A phenylalanine stands at the start of a helix, just past a proline, in the DUF6877 domain-containing protein from Bacillales. The binder that meets it is an antibody Fv, numbered sequentially along each chain. All structures and binding effects described here come from computational prediction, not from experiment.

Target: MTKQQVDQAISELISEYVFPFEALVDVHTRLLGCTGVHYAAQQLRYLQNLVNAGMAKKRGETIES

Starting design: VH: QVQLVQSGAEVKKPGSSVKVSCKASGGTFEDDIWSWVRQAPGQGLEWMGWIQEAFGSENYAQKFQGRVIITADESSNTAYMELNSLKSEDTAVYYCAKIKFEYGVTSPPSFFAFLSIWGQGTMVTVSS VL: DIVLTQTPLSLPVSLGDQASISCRSSQSLRYRRGNNLLHWYLQKPGQSPKLLIYKVSNLASGVPDRFSGSGSGTDFTLKISRVEAEDLGVYFCSQVSQSLRFTFGAGTKLELK

Structure prediction before any mutation:
């Protein structure tokens, strides 16, 4: 994946899912140190793993009536 | 589009408490971190705290620690801010606002957070 | 705690004027890679605040390019190249910490002479 594709995928995930505050801070802090495509892809995988483990909530489940 | 609608104005006595509500309606609920900010008449904005109820996280400004309680009810899409032991200097407009995280909009891309959608404000007047 | 000091507190202008607003922080806001989490909000009369500029110099969606932001570390500036009537209101600088703790400047009221 290109850096642009990885960045877009991260942006899409945080728009689709609610993540624990601390997970977003961790990703932010890690990316402050390095923005290469491999490291960004690791952060994308980390967020995807949280979704797959049921540790993030899909948006749209809580807005009702 | 999501709107935040707050409860009506309140007049309180010193030493009492106030509880302001903030209901989200319309659209898909994109942000789940509820924040409260106040603005005294003719003064600036002052952040009070936030709650991420879905994951049991919260953070309060040191000035308000121990006096403010922020809660949220996901089933009704409503957040509440309760301020105890009111003083005349607590007279202000109280705003609820949602915290949004963004990524990938800068170069280099980074996460940042901001107060995205604000309620209309609730005037709380504390007078004897 | 980080204190943000805005100057001036009141800025009377005529339409078409250039405007400049300063925000100074009590501590450096520079993080690794030069990131500064300094934002600007505009509160138009009778309205709630809205994000105007994020991370020093990035315009929020729909904000015209007559707005610009600059600075780093402790000193930040917002400029309007040609003030229009819709630009009147109170401008707040804001910092957000990595743990999502917010502070605001006292505000600068942009108003007609």
């Amino acid at each position: 994946m290109t850096k642009q594709q990885v960045d877009q995928a991260i942006s899409e995930l945080i728009s689709e899912y609610v993540f624990p505050f601390e997970a977003l801070v961790d990703v932010h802090t890690r990316l402050l140190g390095c923005t290469g495509v491999h490291y960004a892809a690791q952060q994308l995988r980390y967020l995807q793993n949280l979704v797959n483990a049921g540790m993030a909530k899909k948006r749209g489940e809580t807005i009702e009536s | 589009q999501v709107q935040l609608v707050q409860s009506g104005a309140e007049v309180k006595k010193p030493g009492s408490s106030v509880k302001v509500s903030c209901k989200a309606s319309g659209g898909t609920f994109e942000d789940d971190i509820w924040s409260w900010v106040r603005q005294a008449p003719g003064q600036g904005l002052e952040w009070m705290g936030w709650i991420q109820e879905a994951f049991g996280s919260e953070n309060y400004a040191q000035k308000f620690q121990g006096r403010v309680i922020i809660t949220a009810d996901e089933s009704s899409n409503t957040a509440y801010m309760e301020l105890n032991s009111l003083k005349s200097e607590d007279t202000a407009v109280y705003y609820c606002a949602k915290i949004k995280f963004e990524y990938g909009v800068t170069s280099p891309p980074s996460f940042f957070a901001f107060l995205s959608i604000w309620g209309q404000g609730t005037m709380v007047t504390v007078s004897s | 705690d980080i204190v943000l000091t805005q100057t001036p507190l009141s800025l009377p202008v005529s339409l078409g004027d250039q405007a400049s607003i300063s925000c100074r922080s009590s501590q450096s806001l520079r993080y690794r890679r030069g990131n500064n989490l300094l934002h600007w909000y505009l509160q138009k009369p009778g309205q709630s605040p809205k994000l105007l500029i994020y991370k020093v110099s990035n315009l929020a969606s729909g904000v015209p390019d007559r707005f610009s932001g600059s600075g780093s570390g402790t000193d930040f500036t917002l400029k309007i190249s040609r003030v229009e009537a819709e630009d009147l209101g109170v401008y707040f600088c804001s910092q957000v910490s990595q743990s999502l703790r917010f502070t605001f400047g006292a505000g600068t009221k942009l108003e007609l002479k």

Initially, heavy-chain W50 and F101 and light-chain L100 surround that phenylalanine, target F21. Heavy-chain Y103 and F111, both in CDR-H3, cover a helical surface that includes target D7, I14 and H28. Each variant is compared with the reference, the best design so far.

Heavy-chain T106G is predicted to be beneficial. The CDR-H3 threonine has no stable contact and the glycine only grazes target K3 and D7, while heavy-chain S57 gains a hydrogen bond to target E22. The benefit may be indirect, and this variant becomes the reference.

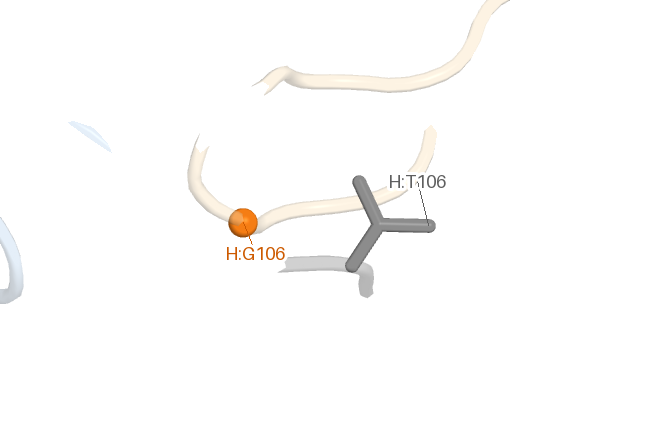
Heavy-chain T106G, with no target residue near enough to draw; close-ups show old side chains in gray, new ones in orange and target residues in blue. In every panel, a dashed line is a polar contact in that particular model; the discussion ignores those that don't recur across predictions.

For heavy-chain F29S+G106R+S107G, the prediction is beneficial, and all three edits are carried forward. Position 29 in CDR-H1 leaves target K57 but keeps its backbone hydrogen bond with target E61, and positions 106 and 107 lose their faint contacts. Heavy-chain Y103 gains a backbone hydrogen bond to target S11, which may help, though no edit can be credited alone.

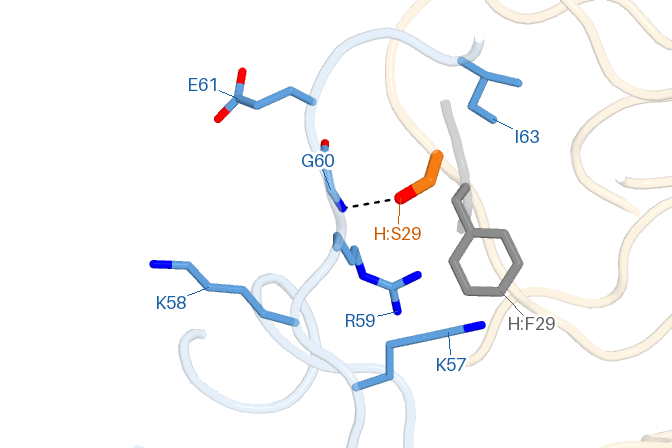
Heavy-chain F29S near target K57, R59 and E61.

Heavy-chain K100R is predicted to be helpful and joins the reference. The CDR-H3 lysine has no lasting contact, whereas the arginine lies against target R59. Despite their like charges, arginines can stack their flat guanidinium groups, which may apply here. Heavy-chain Y103 also picks up target I14.

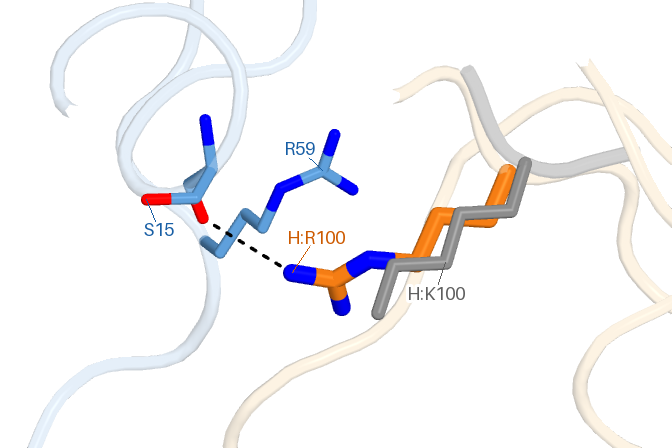
Heavy-chain K100R with target S15 and R59.

Heavy-chain P109V is predicted to be harmful. Both residues rest against target D7, so the contacts do not explain the result. Proline's restricted backbone may help shape CDR-H3.

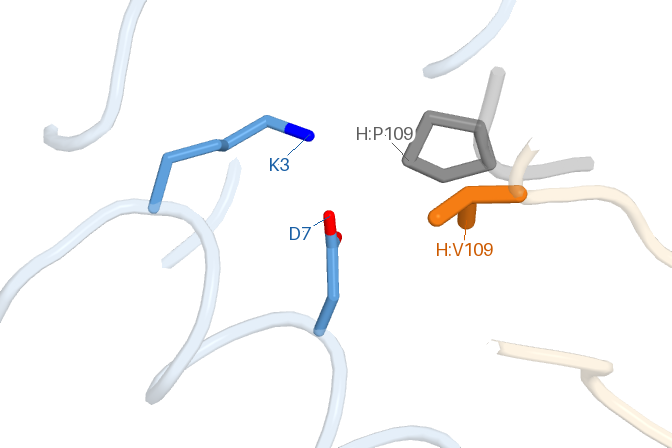
Heavy-chain P109V with target K3 and D7.

The pairing of heavy-chain Y103I + light-chain Y31F is predicted to be deleterious. The tyrosine at 103 hydrogen-bonds to target D7 and S11 and contacts target I10, I14 and L31; in an altered pose, isoleucine meets target L24 and H28 instead. Light-chain position 31, in CDR-L1, loses target L32. Either loss could contribute.

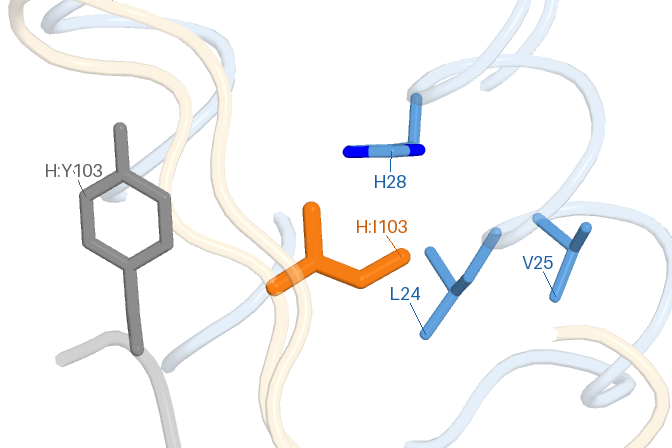
Heavy-chain Y103I with target L24, V25 and H28, the old binder overlaid on the new pose.

With heavy-chain V105P + light-chain S99R, the predicted effect is strongly deleterious. Proline gives up the valine's contact with target D7, while the CDR-L3 arginine presses on target F21, which serine only brushes. Proline may distort CDR-H3, but the two effects cannot be separated.

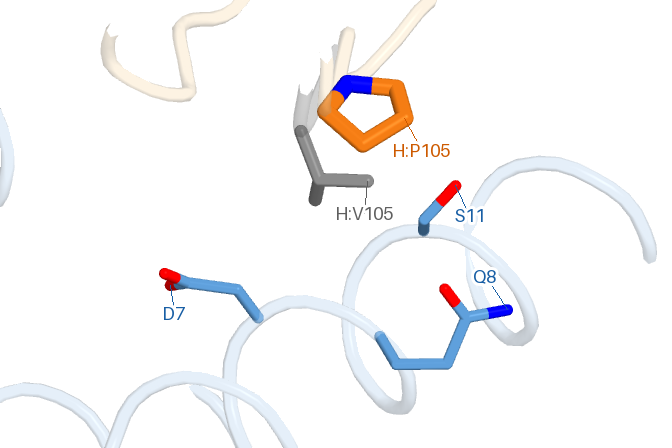
Heavy-chain V105P with target D7, Q8 and S11.

Heavy-chain F55H+P109D is predicted to be very harmful. In CDR-H2, histidine keeps the phenylalanine's contact with target P20. The aspartate loses the proline's contact with target D7, and the binder moves. Repulsion between the two acids, or a looser loop, is a plausible cause.

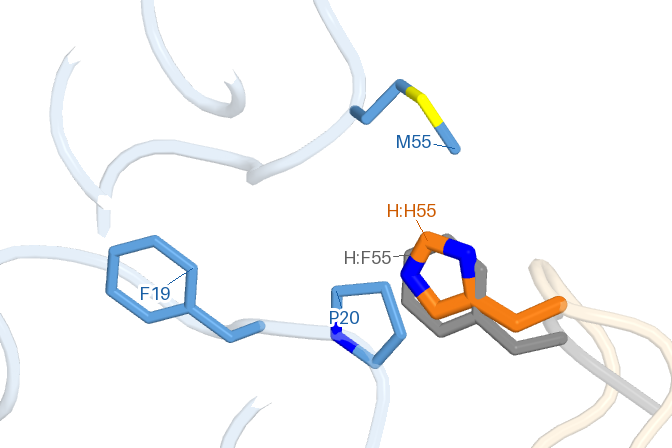
Heavy-chain F55H with target F19, P20 and M55.

On its own, heavy-chain Y103F is predicted to be strongly deleterious. Without the hydroxyl, the ring loses both hydrogen bonds and settles against target I14, V27 and H28 as the complex rearranges. The hydroxyl's likely bond to target D7 appears to hold the ring in place in this reference.

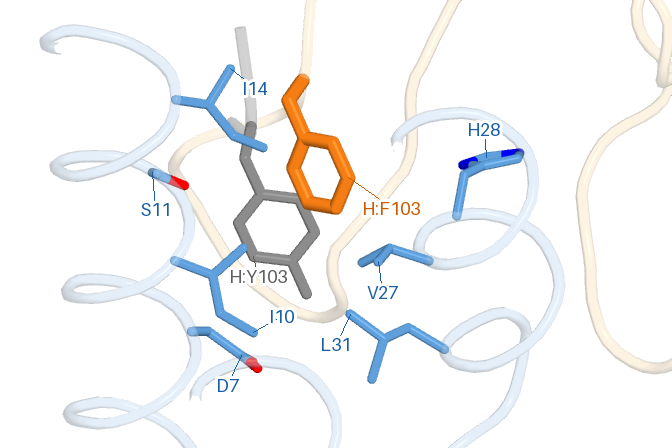
Heavy-chain Y103F with target D7, S11, I14, V27 and H28.

Light-chain Y31F+L100Y is predicted to be harmful. Phenylalanine keeps target L32 and adds T29. Where the CDR-L3 leucine meets only target F21, tyrosine also reaches E22 and V25 and hydrogen-bonds to D26. The binder repositions, however, and heavy-chain R100 leaves target R59, so the added contacts may come at the expense of the overall fit.

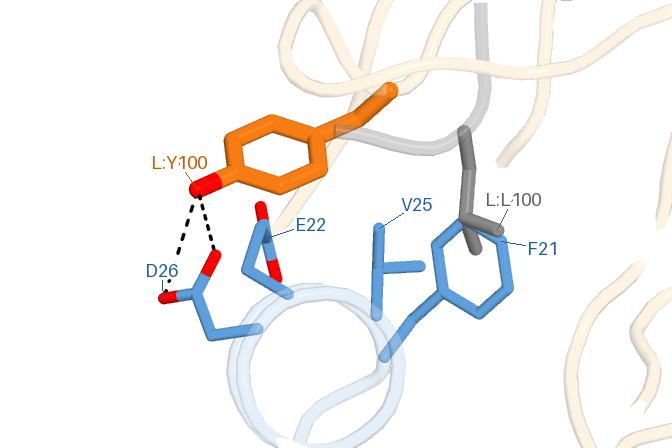
Light-chain L100Y with target F21, E22, V25 and D26, the old binder overlaid on the new pose.

For heavy-chain T28S+D32N + light-chain Q98L, the prediction is very harmful. In CDR-H1, position 28 loses slight contact with target E61 and T62, and position 32 loses target V18. The CDR-L3 leucine trades the glutamine's contact with target H28 for a glancing approach to V25 and T29. In the changed pose heavy-chain Y103 releases target D7, but the responsible edit is unclear.

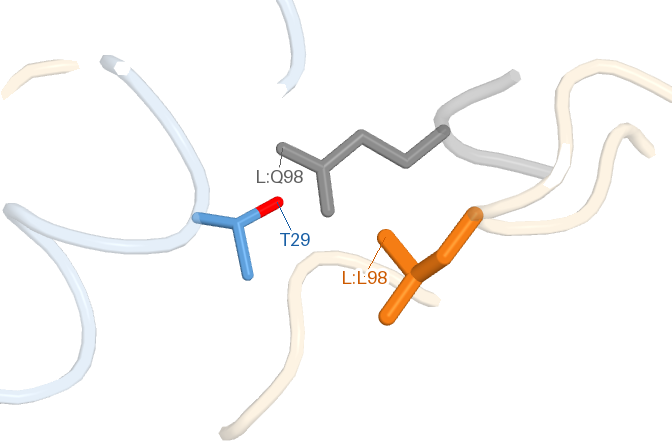
Light-chain Q98L with target T29, the old binder overlaid on the new pose.

Heavy-chain F111W + light-chain S99A is predicted to be strongly deleterious. Phenylalanine sits among target I14, L24, V27 and H28, whereas tryptophan retains only H28 and the binder is displaced. Alanine, like serine, just skims target F21. The larger ring may fit this hydrophobic patch poorly.

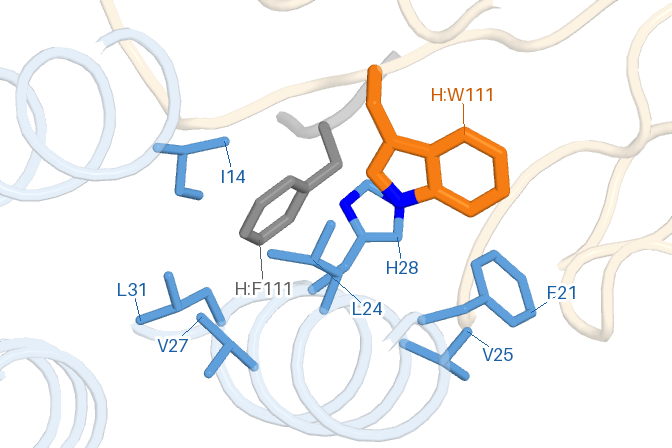
Heavy-chain F111W with target I14, L24, V27 and H28.

Heavy-chain D31S+Y103I+F111W is predicted to be roughly neutral, and the reference stands. Serine loses the aspartate's salt bridge to target R59, and tryptophan again holds only target H28. Isoleucine abandons the tyrosine's hydrogen bonds but, in a new pose, covers target I14, L24, V27 and H28. Taking over the patch vacated by heavy-chain F111 may offset the losses.

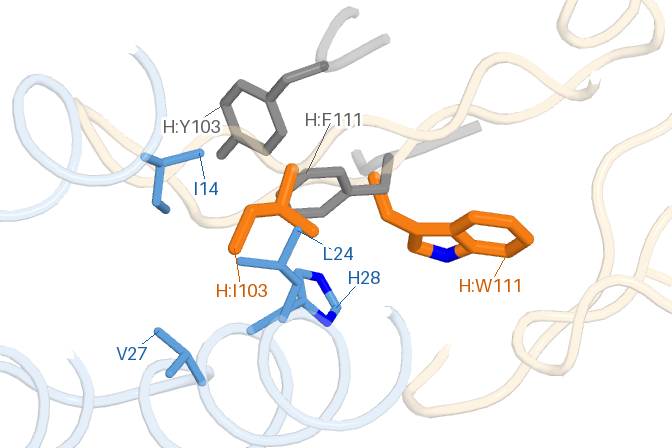
Heavy-chain Y103I and F111W with target I14, L24, V27 and H28, the old binder overlaid on the new pose.

The predicted effect of heavy-chain D32L+F111Y is strongly deleterious. Leucine preserves the aspartate's contact with target V18, but tyrosine keeps only target H28 of the phenylalanine's partners. The binder reorients and heavy-chain Y103 loses target D7. A hydroxyl may be costly among these aliphatic side chains, although the leucine could share the blame.

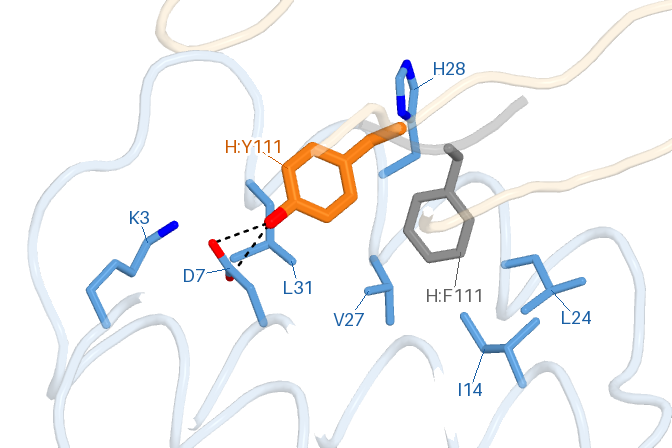
Heavy-chain F111Y with target I14, L24, V27 and H28.

Heavy-chain S29R+R100L+F101S is predicted to be very harmful. Position 29 remains marginal to target R59, leucine at 100 loses that residue, and serine at 101 gives up the ring's contacts with target F21 and L24. Stripping neighboring CDR-H3 contacts probably unseats the loop, since heavy-chain Y103 also leaves target D7 and I10.

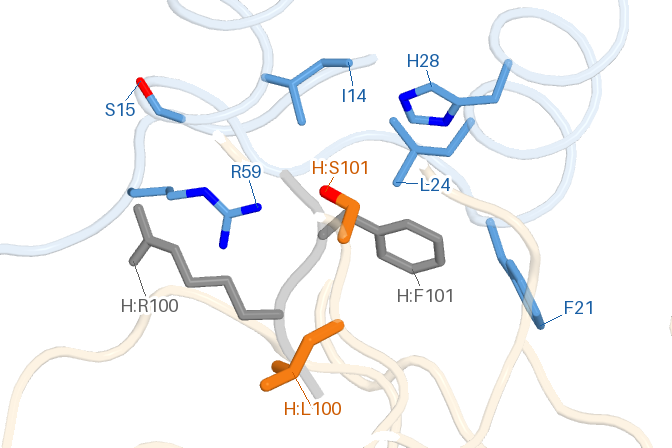
Heavy-chain F101S and R100L with target F21, L24 and R59.

The single edit heavy-chain W50L is predicted to be strongly deleterious. Leucine still touches target F21 from CDR-H2, but the salt bridge between heavy-chain D31 and target R59 disappears. Tryptophan's broad face probably supports the target's ring, and the surrounding fit, better than a small branched chain.

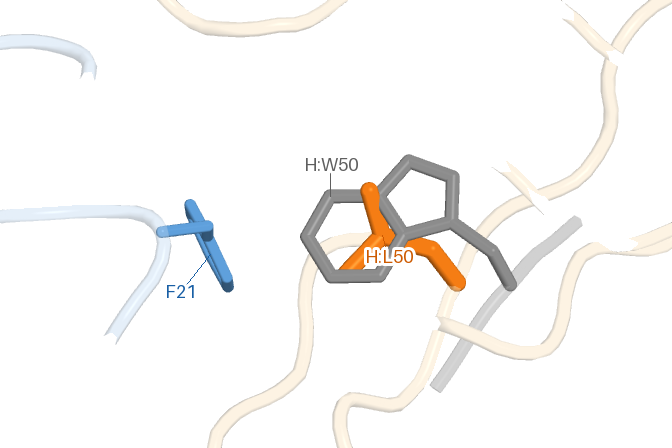
Heavy-chain W50L with target F21.

Heavy-chain F111L + light-chain S99I is predicted to be harmful. Leucine keeps target I14, L24 and H28 but misses V27, while isoleucine stays at the fringe of target F21. Light-chain Q98 also loses target H28. Leucine may have suitable chemistry but too little reach.

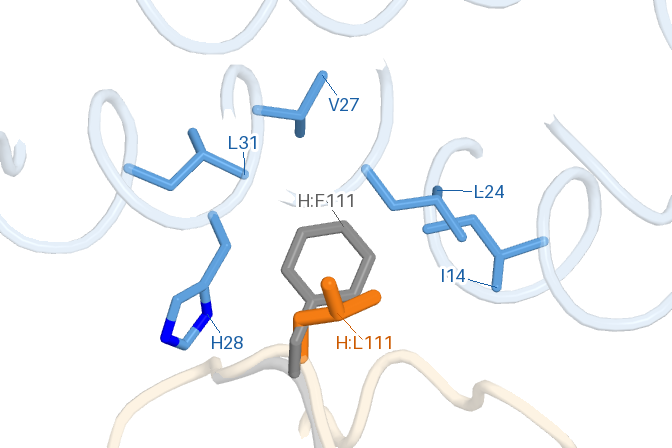
Heavy-chain F111L with target I14, L24, V27 and H28.

For heavy-chain E30D+Y103D, the prediction is strongly deleterious. Position 30 turns a faint contact with target R59 into a backbone hydrogen bond. Aspartate at 103 retains only target S11, and the pose changes. It cannot cover the hydrophobic surface as tyrosine does, and it may repel target D7.

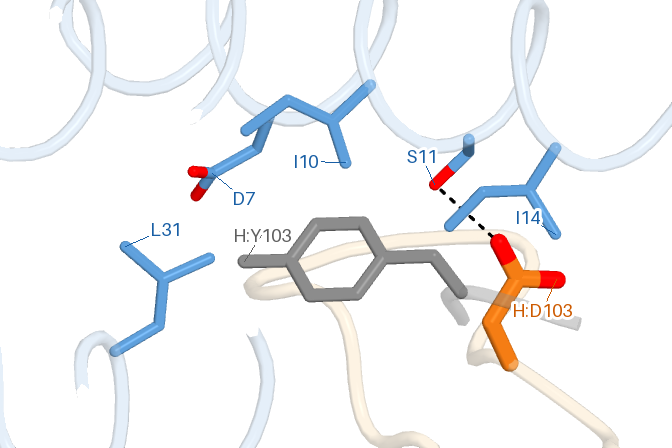
Heavy-chain Y103D with target D7, I10, S11, I14 and L31.

Heavy-chain F101Y + light-chain Q98L is predicted to be beneficial, and both edits are kept. The ring at 101 leaves target F21, keeps L24 and gains a hydrogen bond to H28. Leucine holds the glutamine's contact with target H28 and adds V25, while heavy-chain F111 gains target L31. The new hydrogen bond and hydrophobic contacts may both help. Because Q98L also appears in a much poorer variant, its own contribution is uncertain.

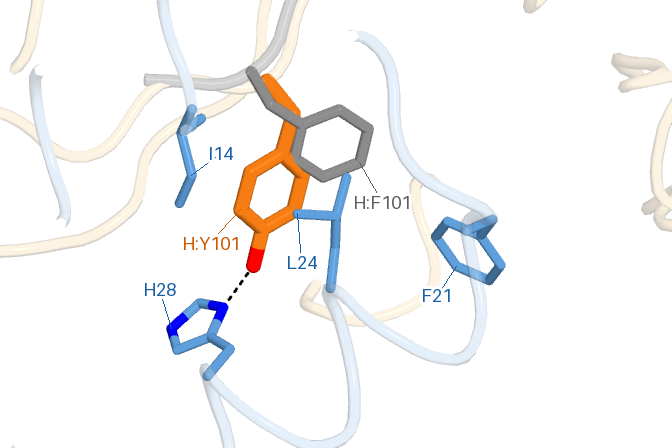
Heavy-chain F101Y with target I14, F21, L24 and H28.

This variant is the best overall, with a confidently modelled interface and a large predicted improvement over the start. It carries heavy-chain F29S+K100R+F101Y+T106R+S107G and light-chain Q98L.

Final design: VH: QVQLVQSGAEVKKPGSSVKVSCKASGGTSEDDIWSWVRQAPGQGLEWMGWIQEAFGSENYAQKFQGRVIITADESSNTAYMELNSLKSEDTAVYYCAKIRYEYGVRGPPSFFAFLSIWGQGTMVTVSS VL: DIVLTQTPLSLPVSLGDQASISCRSSQSLRYRRGNNLLHWYLQKPGQSPKLLIYKVSNLASGVPDRFSGSGSGTDFTLKISRVEAEDLGVYFCSQVSLSLRFTFGAGTKLELK

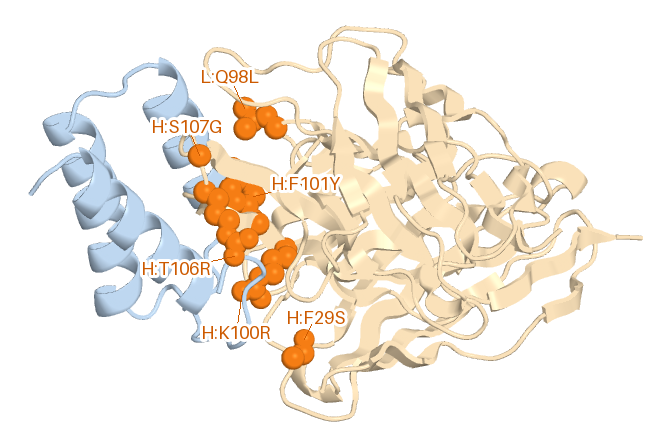
The final complex, with the target in pale blue, the binder in pale orange and the changed side chains as orange spheres.

The predictions favor aromatic side chains matched closely to each part of this target. Target F21 prefers tryptophan at heavy-chain 50, with light-chain L100 alongside. The patch around target I14, V27 and H28 suits phenylalanine at heavy-chain 111. Tyrosine at heavy-chain 103 joins hydrophobic contact to a hydrogen bond with target D7, and tyrosine at heavy-chain 101 does likewise with target H28, in partnership with light-chain L98. Heavy-chain P109 and V105 flank target D7, while heavy-chain R100 and D31 meet target R59.

The predictions argue against shrinking heavy-chain W50, removing the hydroxyl of heavy-chain Y103 or replacing heavy-chain P109. Variants that put acids near target D7, or change the size or polarity of heavy-chain F111, also fare poorly, apart from one neutral combination in which heavy-chain I103 takes over the hydrophobic patch. The favored edits add to the interface while preserving its pose.